The target was a DUF6894 domain-containing protein from Microvirga. Its binding site combined a helix bearing acidic and nonpolar side chains, neighbouring strands, and loops rich in aspartate.

Target sequence: MPWFYRHIRQGDQLIHDTDGIELTDLDADRADALEGIRDILAEAIKRGNDVPLDDAIVITNKAGRELMTIPFIEALPPRLRGAA

Starting sequence of the 94-residue minibinder: MSEEERKKAALQKLYREIMKLFRELLAEGVKEGEISPKEAYRLHRMFKIQLTMSMTYPIPVIRAFKEKVRRASVEALPSLVEEAGEEAEAIRKQ

Predicted complex (target, then binder):
């Protein structure tokens, strides 16, 4: 099974994930990452804190090649993103 | 090795050490029946993202958080996830 690394982009910085996770494929990793982002956003809302919508998860393989980027805002339902 | 590279290496080491301690607490909580395996997975996933986001903050703050995780009991698992973001946020408000 392939390994995926979920780095965090904050502005111009990329904060590296040195743990990684082993999942069946990229679709599985994307779905799991989205659930994690939703949990983070929900916790921020519950506490009344800033919701970190400008951040993103950058998924890479073990060699560091970028496979996809998931902006935190994409984890929200369309109505909360301002899409109709 | 440059000062920036040294800081990044230290942060990566702290990240790995904190994640190891947190995973050990999760395993203990599951073993004791305090949390389900499904809840443990959810907490682990949240904590990993929160901790990664915190690695932009001063090393002494992260090192202090490591010691908090080291001393924590299973009952502290939900609060540790909450605190991973809060300590970082408090420092940004200085």
């Amino acid at each position: 099974m392939p390994w995926f690394y979920r780095h965090i982009r904050q502005g111009d910085q990329l904060i590296h994930d040195t743990d990684g996770i082993e999942l069946t494929d990229l679709d599985a990793d994307r779905a799991d990452a989205l659930e994690g982002i939703r949990d983070i956003l929900a916790e921020a809302i519950k506490r009344g804190n800033d919701v970190p919508l400008d951040d993103a998860i950058v998924i890479t393989n073990k060699a560091g090649r970028e496979l996809m980027t998931i902006p935190f805002i994409e984890a929200l339902p369309p109505r909360l993103r301002g899409a109709a | 090795m440059s000062e920036e590279e040294r800081k990044k290496a230290a942060l990566q080491k702290l990240y790995r050490e904190i994640m190891k301690l947190f995973r050990e607490l999760l395993a203990e909580g599951v073993k004791e029946g305090e949390i389900s395996p499904k809840e443990a997975y959810r907490l682990h996933r949240m904590f990993k993202i929160q901790l990664t986001m915190s690695m932009t903050y001063p090393i002494p703050v992260i090192r202090a958080f490591k010691e908090k995780v080291r001393r924590a009991s299973v009952e502290a698992l939900p609060s540790l996830v909450e605190e991973a973001g809060e300590e970082a946020e408090a420092i940004r408000k200085q």

Binder helix 2 lay across target Gly36, Ile40, Ile8 and Ile15, while helix 1 faced the target loop around Asp19 and helix 4 reached target Arg47 and Asn49. All structures and binding effects described here were computed estimates, and none was measured. Each step was compared with the parent sequence, meaning the best design up to that point.

## Step 1: Gln50 to Tyr

Computationally, the binder carrying Gln50 to Tyr bound more favorably than the parent sequence. Both side chains rested against target Ile40 from helix 2, but the aromatic ring probably suited this nonpolar partner better than the polar amide. Tyr50 was carried forward.

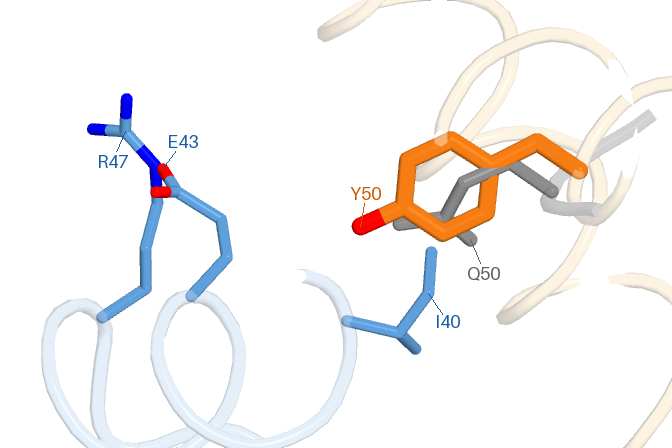
Binder Gln50 (gray) to Tyr (orange), with target Ile40, Glu43 and Arg47 (blue). Only one of the repeated predictions is pictured each time, with dashes for its possible hydrogen bonds; some don't hold up in repeat predictions, and the text doesn't count them.

## Step 2: Glu87 to Leu

In comparison to the parent sequence, the binder carrying Glu87 to Leu showed essentially no change in predicted affinity. Neither residue made a lasting contact with the target from this helix 4 position, and Glu87 was kept.

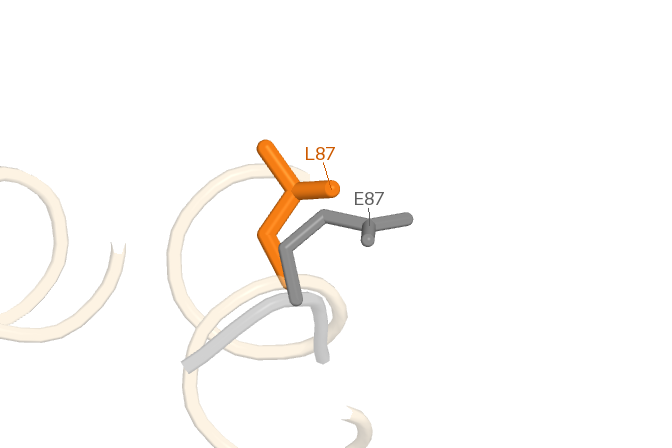
Binder Glu87 to Leu, with no target residue close enough to be drawn.

## Step 3: Tyr50 to Leu

With the parent sequence as the baseline, Tyr50 to Leu kept predicted affinity about level. Leucine preserved the contact with target Ile40, suggesting that nonpolar surface mattered more here than the ring or its hydroxyl. Tyr50 was retained.

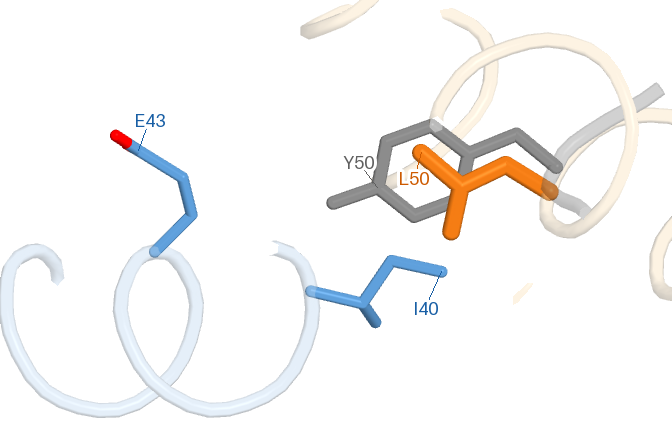
Binder Tyr50 to Leu, with target Ile40 and Glu43.

## Step 4: Glu89 to Thr

The binder carrying Glu89 to Thr was computed to bind comparably to the parent sequence. On helix 4, glutamate had leaned against target Asn49. Threonine hydrogen-bonded to that residue, touched target Pro52 and formed a backbone-to-backbone hydrogen bond with target Asp50. Either polar side chain seemed to suit this loop, and Glu89 stayed.

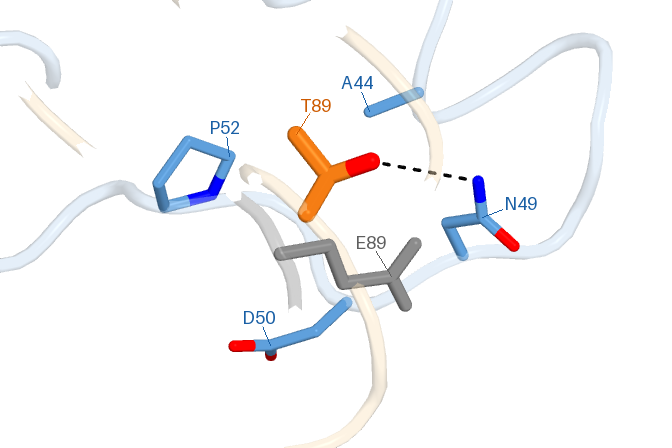
Binder Glu89 to Thr, with target Ala44, Asn49, Asp50 and Pro52.

## Step 5: Arg45 to Val

Relative to the parent sequence, the binder carrying Arg45 to Val showed a large loss of predicted affinity. The arginine had extended from helix 2 along target Asp32, Glu35 and Gly36, forming salt bridges with target Asp32 and Asp39. A short, neutral valine presumably could not span this acidic patch, although the variant could not be placed reliably on the target and its contacts remained unknown. Arg45 was kept.

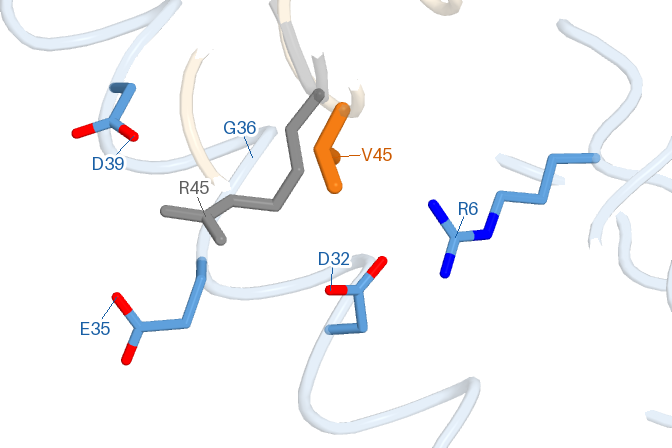
Binder Arg45 to Val, with target Asp32, Glu35, Gly36 and Asp39.

## Step 6: Ile49 to Val

Against the parent sequence, Ile49 to Val sharply lowered predicted affinity. This helix 2 isoleucine had nestled against target Gly36, Ile40 and Ile57, of which valine reached only Ile40. Glycine leaves room on a helix surface for a partner's side chain, and removing a single carbon probably left that space underfilled. Ile49 was retained.

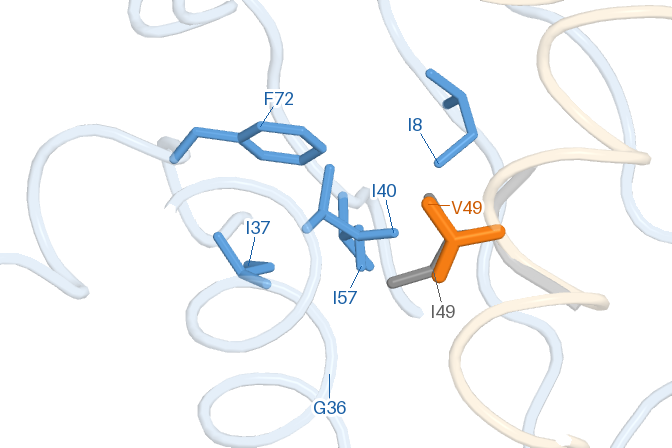
Binder Ile49 to Val, with target Gly36, Ile40 and Ile57.

## Step 7: Arg45 to Tyr

Computationally, the binder carrying Arg45 to Tyr bound far less favorably than the parent sequence. No dependable arrangement of the complex emerged, so the tyrosine's contacts could not be assigned. Together with the valine result, this suggested that bulk could not replace a flexible, positive side chain bridging target Asp32 and Asp39. The substitution was discarded.

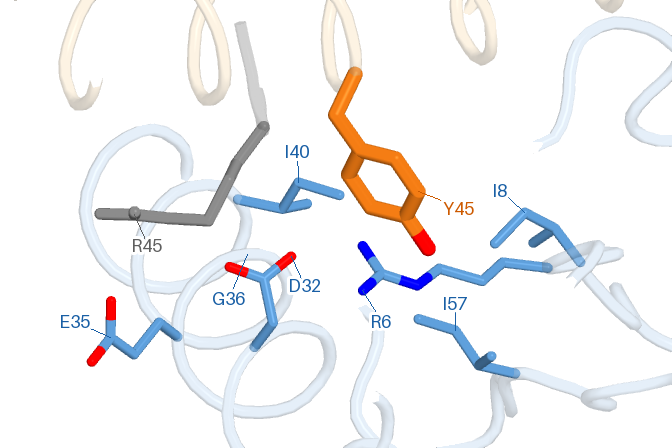
Binder Arg45 to Tyr, with target Asp32, Glu35, Gly36 and Ile40.

## Step 8: Arg92 to Leu

Compared with the parent sequence, the binder carrying Arg92 to Leu showed little change in modelled affinity. Leucine kept the helix 4 contact with target Pro52 but gave up salt bridges to target Asp50 and Asp55. Those bridges may have contributed little, or a new one between binder Glu89 and target Arg47 may have compensated. Arg92 stayed.

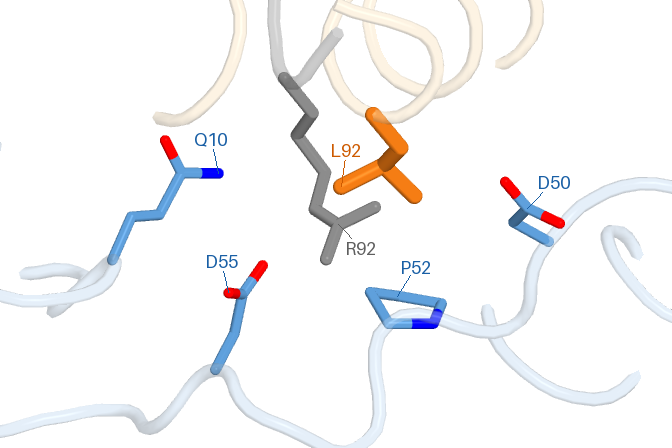
Binder Arg92 to Leu, with target Asp50, Pro52 and Asp55.

## Step 9: Thr52 to Tyr

With the parent sequence as the baseline, Thr52 to Tyr lowered predicted affinity. Both residues met target Ile8 and Ile15 from helix 2, but tyrosine also reached target Asp17. Binder Tyr15 lost its contacts with that aspartate, and binder Gln12 shifted from target Thr18 to the backbone of target His16. The ring probably crowded the loop where helix 1 docked, and Thr52 was kept.

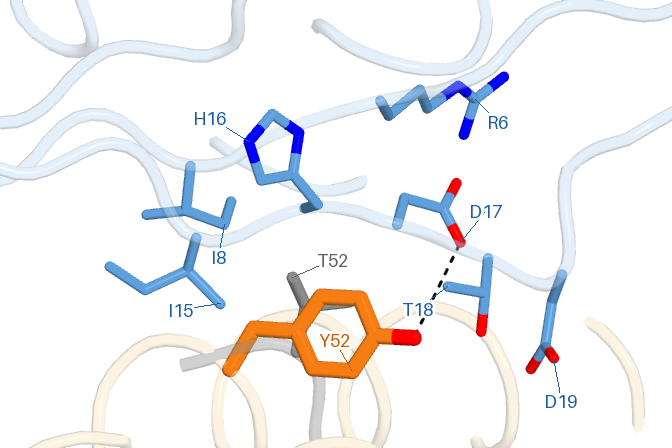
Binder Thr52 to Tyr, with target Ile8, Ile15, His16 and Asp17.

## Step 10: Tyr57 to Gly

The binder carrying Tyr57 to Gly was predicted to bind more favorably than the parent sequence. Neither residue at this loop position engaged the target consistently, so the contacts did not explain the gain. Glycine may have eased the turn between helices 2 and 3. Gly57 was carried forward.

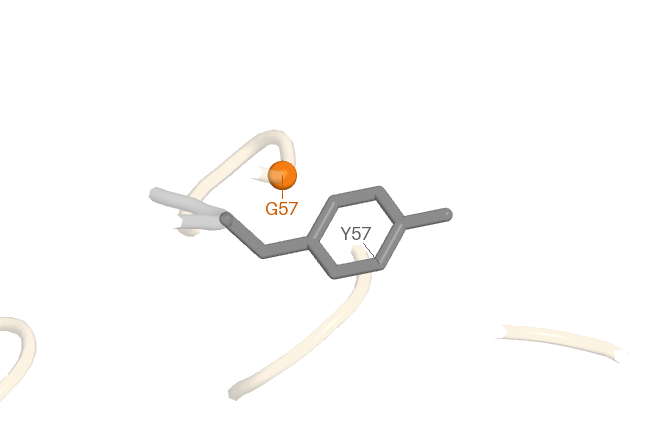
Binder Tyr57 to Gly, with no target residue near enough to be shown.

## Step 11: Thr52 to Phe

In comparison to the parent sequence, the binder carrying Thr52 to Phe showed a large loss of computed affinity. Phenylalanine kept threonine's contacts with target Ile8 and Ile15 and extended to target His16 and Asp17. Binder Gln12 again left target Thr18, and binder Arg45 no longer lay against target Asp32. Both aromatic rings thus appeared too bulky for this position, and Thr52 remained.

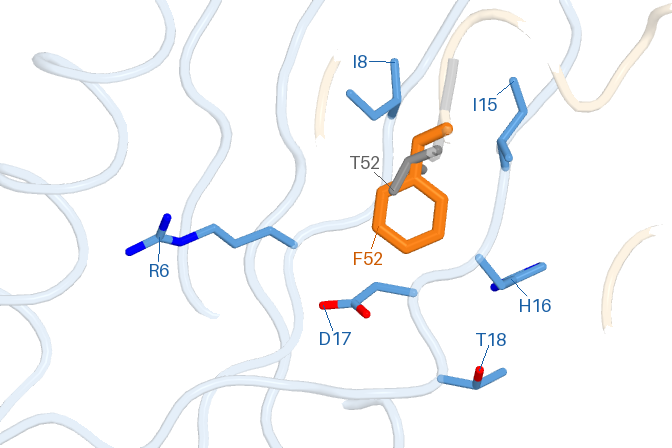
Binder Thr52 to Phe, with target Ile8, Ile15, His16 and Asp17.

## Step 12: Ile49 to Ser

Against the parent sequence, Ile49 to Ser reduced predicted affinity. Serine still touched target Ile40 but, like valine, lost the contact with target Gly36. Both results pointed to a need for enough nonpolar volume against the target helix. Ile49 was retained.

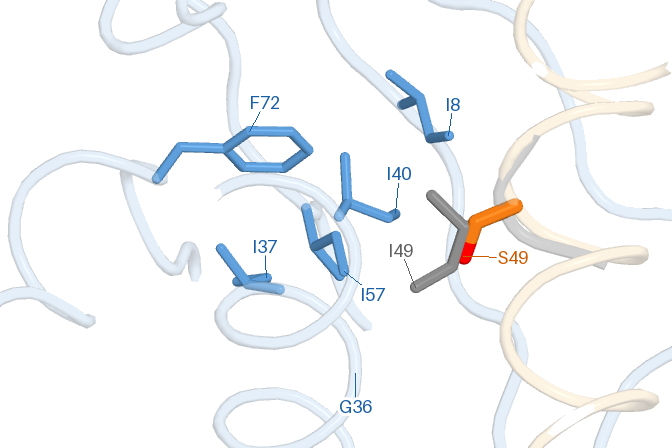
Binder Ile49 to Ser, with target Gly36, Ile40 and Ile57.

## Step 13: Tyr15 to Phe

Computationally, the binder carrying Tyr15 to Phe bound more favorably than the parent sequence. The helix 1 ring stayed against target Asp19, while the hydrogen bond to target Asp17 disappeared with the hydroxyl. No new contact accounted for the gain, but the bond may not have repaid the cost of stripping water from its partners. Phe15 was carried forward.

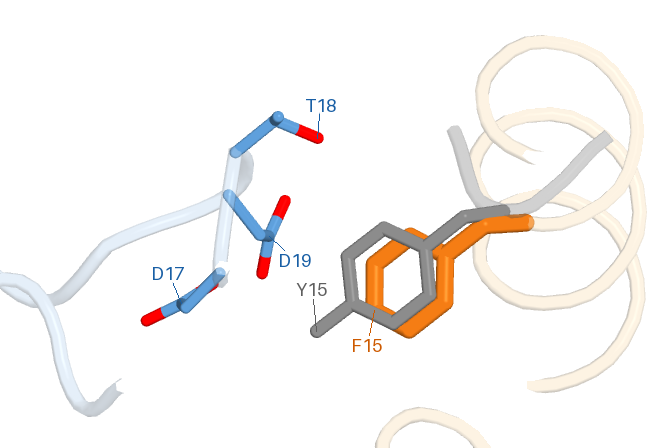
Binder Tyr15 to Phe, with target Asp17, Thr18 and Asp19.

## Step 14: Arg23 to Val

Relative to the parent sequence, the binder carrying Arg23 to Val showed a loss of predicted affinity. Arginine had formed a salt bridge from helix 1 to target Asp19, whereas valine found no stable partner. Binder Lys48 also lost its bridge to the same aspartate, which probably left that charge poorly compensated. Arg23 was kept.

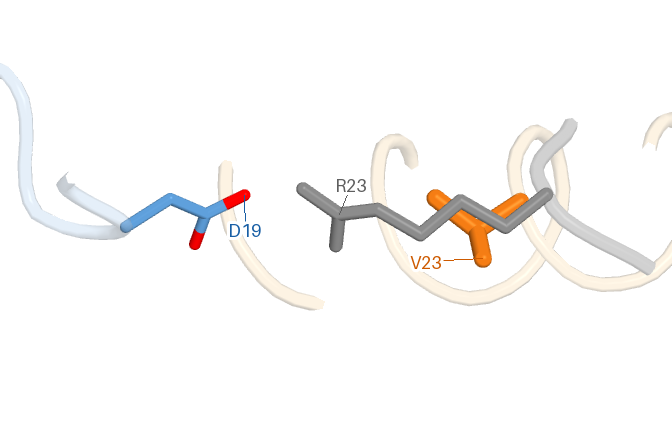
Binder Arg23 to Val, with target Asp19.

## Step 15: Ile59 to Val

With the parent sequence as the baseline, Ile59 to Val left modelled affinity about the same. This conservative substitution lay in helix 3, where neither side chain held a contact with the target. Ile59 stayed.

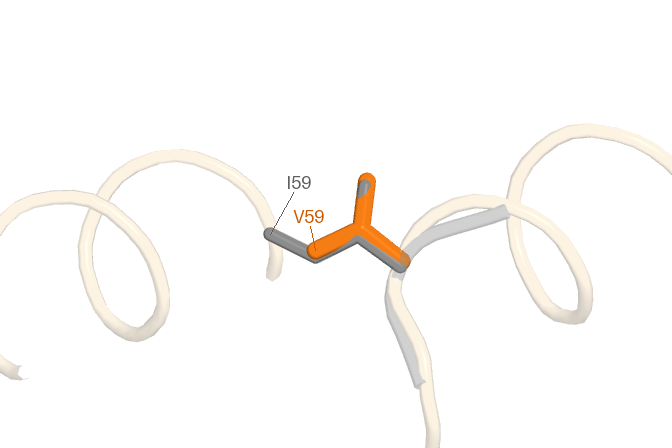
Binder Ile59 to Val, with no target residue within drawing range.

## Step 16: Arg42 to Lys

The binder carrying Arg42 to Lys was computed to bind comparably to the parent sequence. Lysine still lay against target Asp39 from helix 2 but lacked arginine's salt bridge to it. The bridge seemed dispensable, perhaps because binder Arg45 also paired with that aspartate and lysine preserved the local charge. Arg42 was retained.

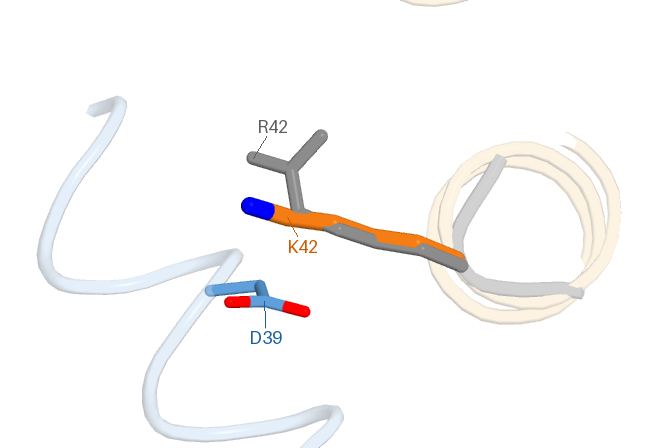
Binder Arg42 to Lys, with target Asp39.

## Step 17: Tyr41 to Arg

Compared with the parent sequence, the binder carrying Tyr41 to Arg showed no appreciable change in predicted affinity. The helix 2 tyrosine had touched and hydrogen-bonded to target Asp32, while arginine made no persistent contact despite its complementary charge. New helix 1 contacts with target Asp17 and Thr18 may have offset the loss. Tyr41 was kept.

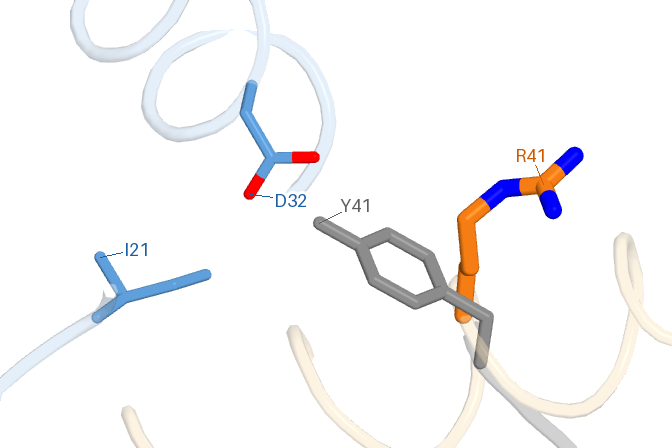
Binder Tyr41 to Arg, with target Ile21 and Asp32.

## Step 18: Glu89 to Leu

Against the parent sequence, Glu89 to Leu lowered predicted affinity. In this parent, glutamate hydrogen-bonded to target Asn49 and the backbone of target Asp50. Leucine exchanged those bonds for nonpolar contacts with target Ala44 and Pro52. Since threonine had been tolerated, hydrogen bonding probably mattered more here than charge. Glu89 was retained.

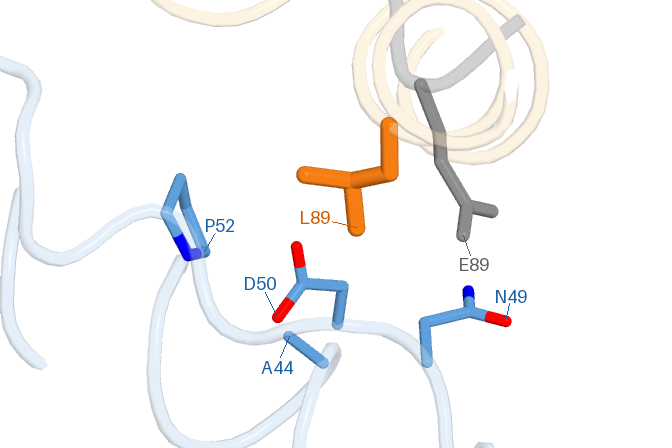
Binder Glu89 to Leu, with target Ala44, Asn49, Asp50 and Pro52.

## Final design and target preferences

The best design combined Gln50 to Tyr, Tyr57 to Gly and Tyr15 to Phe. It was predicted to bind far better than the starting sequence, and its interface was modelled with confidence.

Final sequence: MSEEERKKAALQKLFREIMKLFRELLAEGVKEGEISPKEAYRLHRMFKIYLTMSMTGPIPVIRAFKEKVRRASVEALPSLVEEAGEEAEAIRKQ

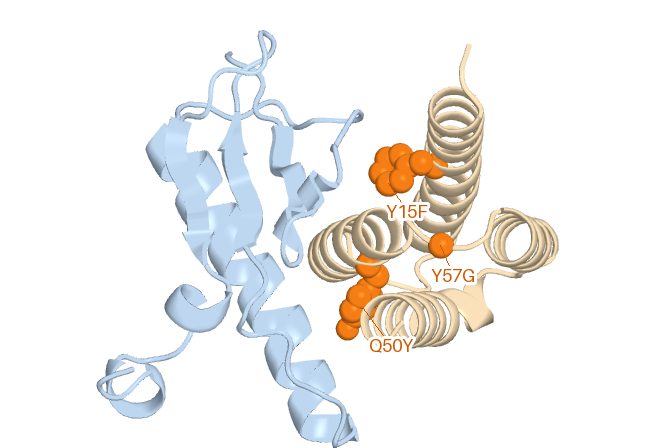
The final complex, with the target in pale blue, the binder in pale orange and the side chains that differ from the start as orange spheres.

The predictions favored an interface carried by binder helix 2, with Arg45 spanning the acidic face of the target helix and Ile49 filling the space beside target Gly36. They also favored tyrosine or leucine at binder position 50 against target Ile40, and a compact Thr52 over the target's strand isoleucines. On the flanks, the preferred binder residues were Phe15 and the positive Arg23 beside target Asp19, a hydrogen-bonding residue at position 89 beside target Asn49, and Gly57 in the loop.

The changes to avoid, according to the predictions, were neutral replacements for binder Arg45 or Arg23, smaller side chains at position 49, aromatic rings at position 52 and a purely nonpolar residue at position 89. Binder positions 41, 42, 59, 87 and 92 each tolerated the one substitution tried, so a modelled salt bridge or hydrogen bond did not by itself mark a residue as essential.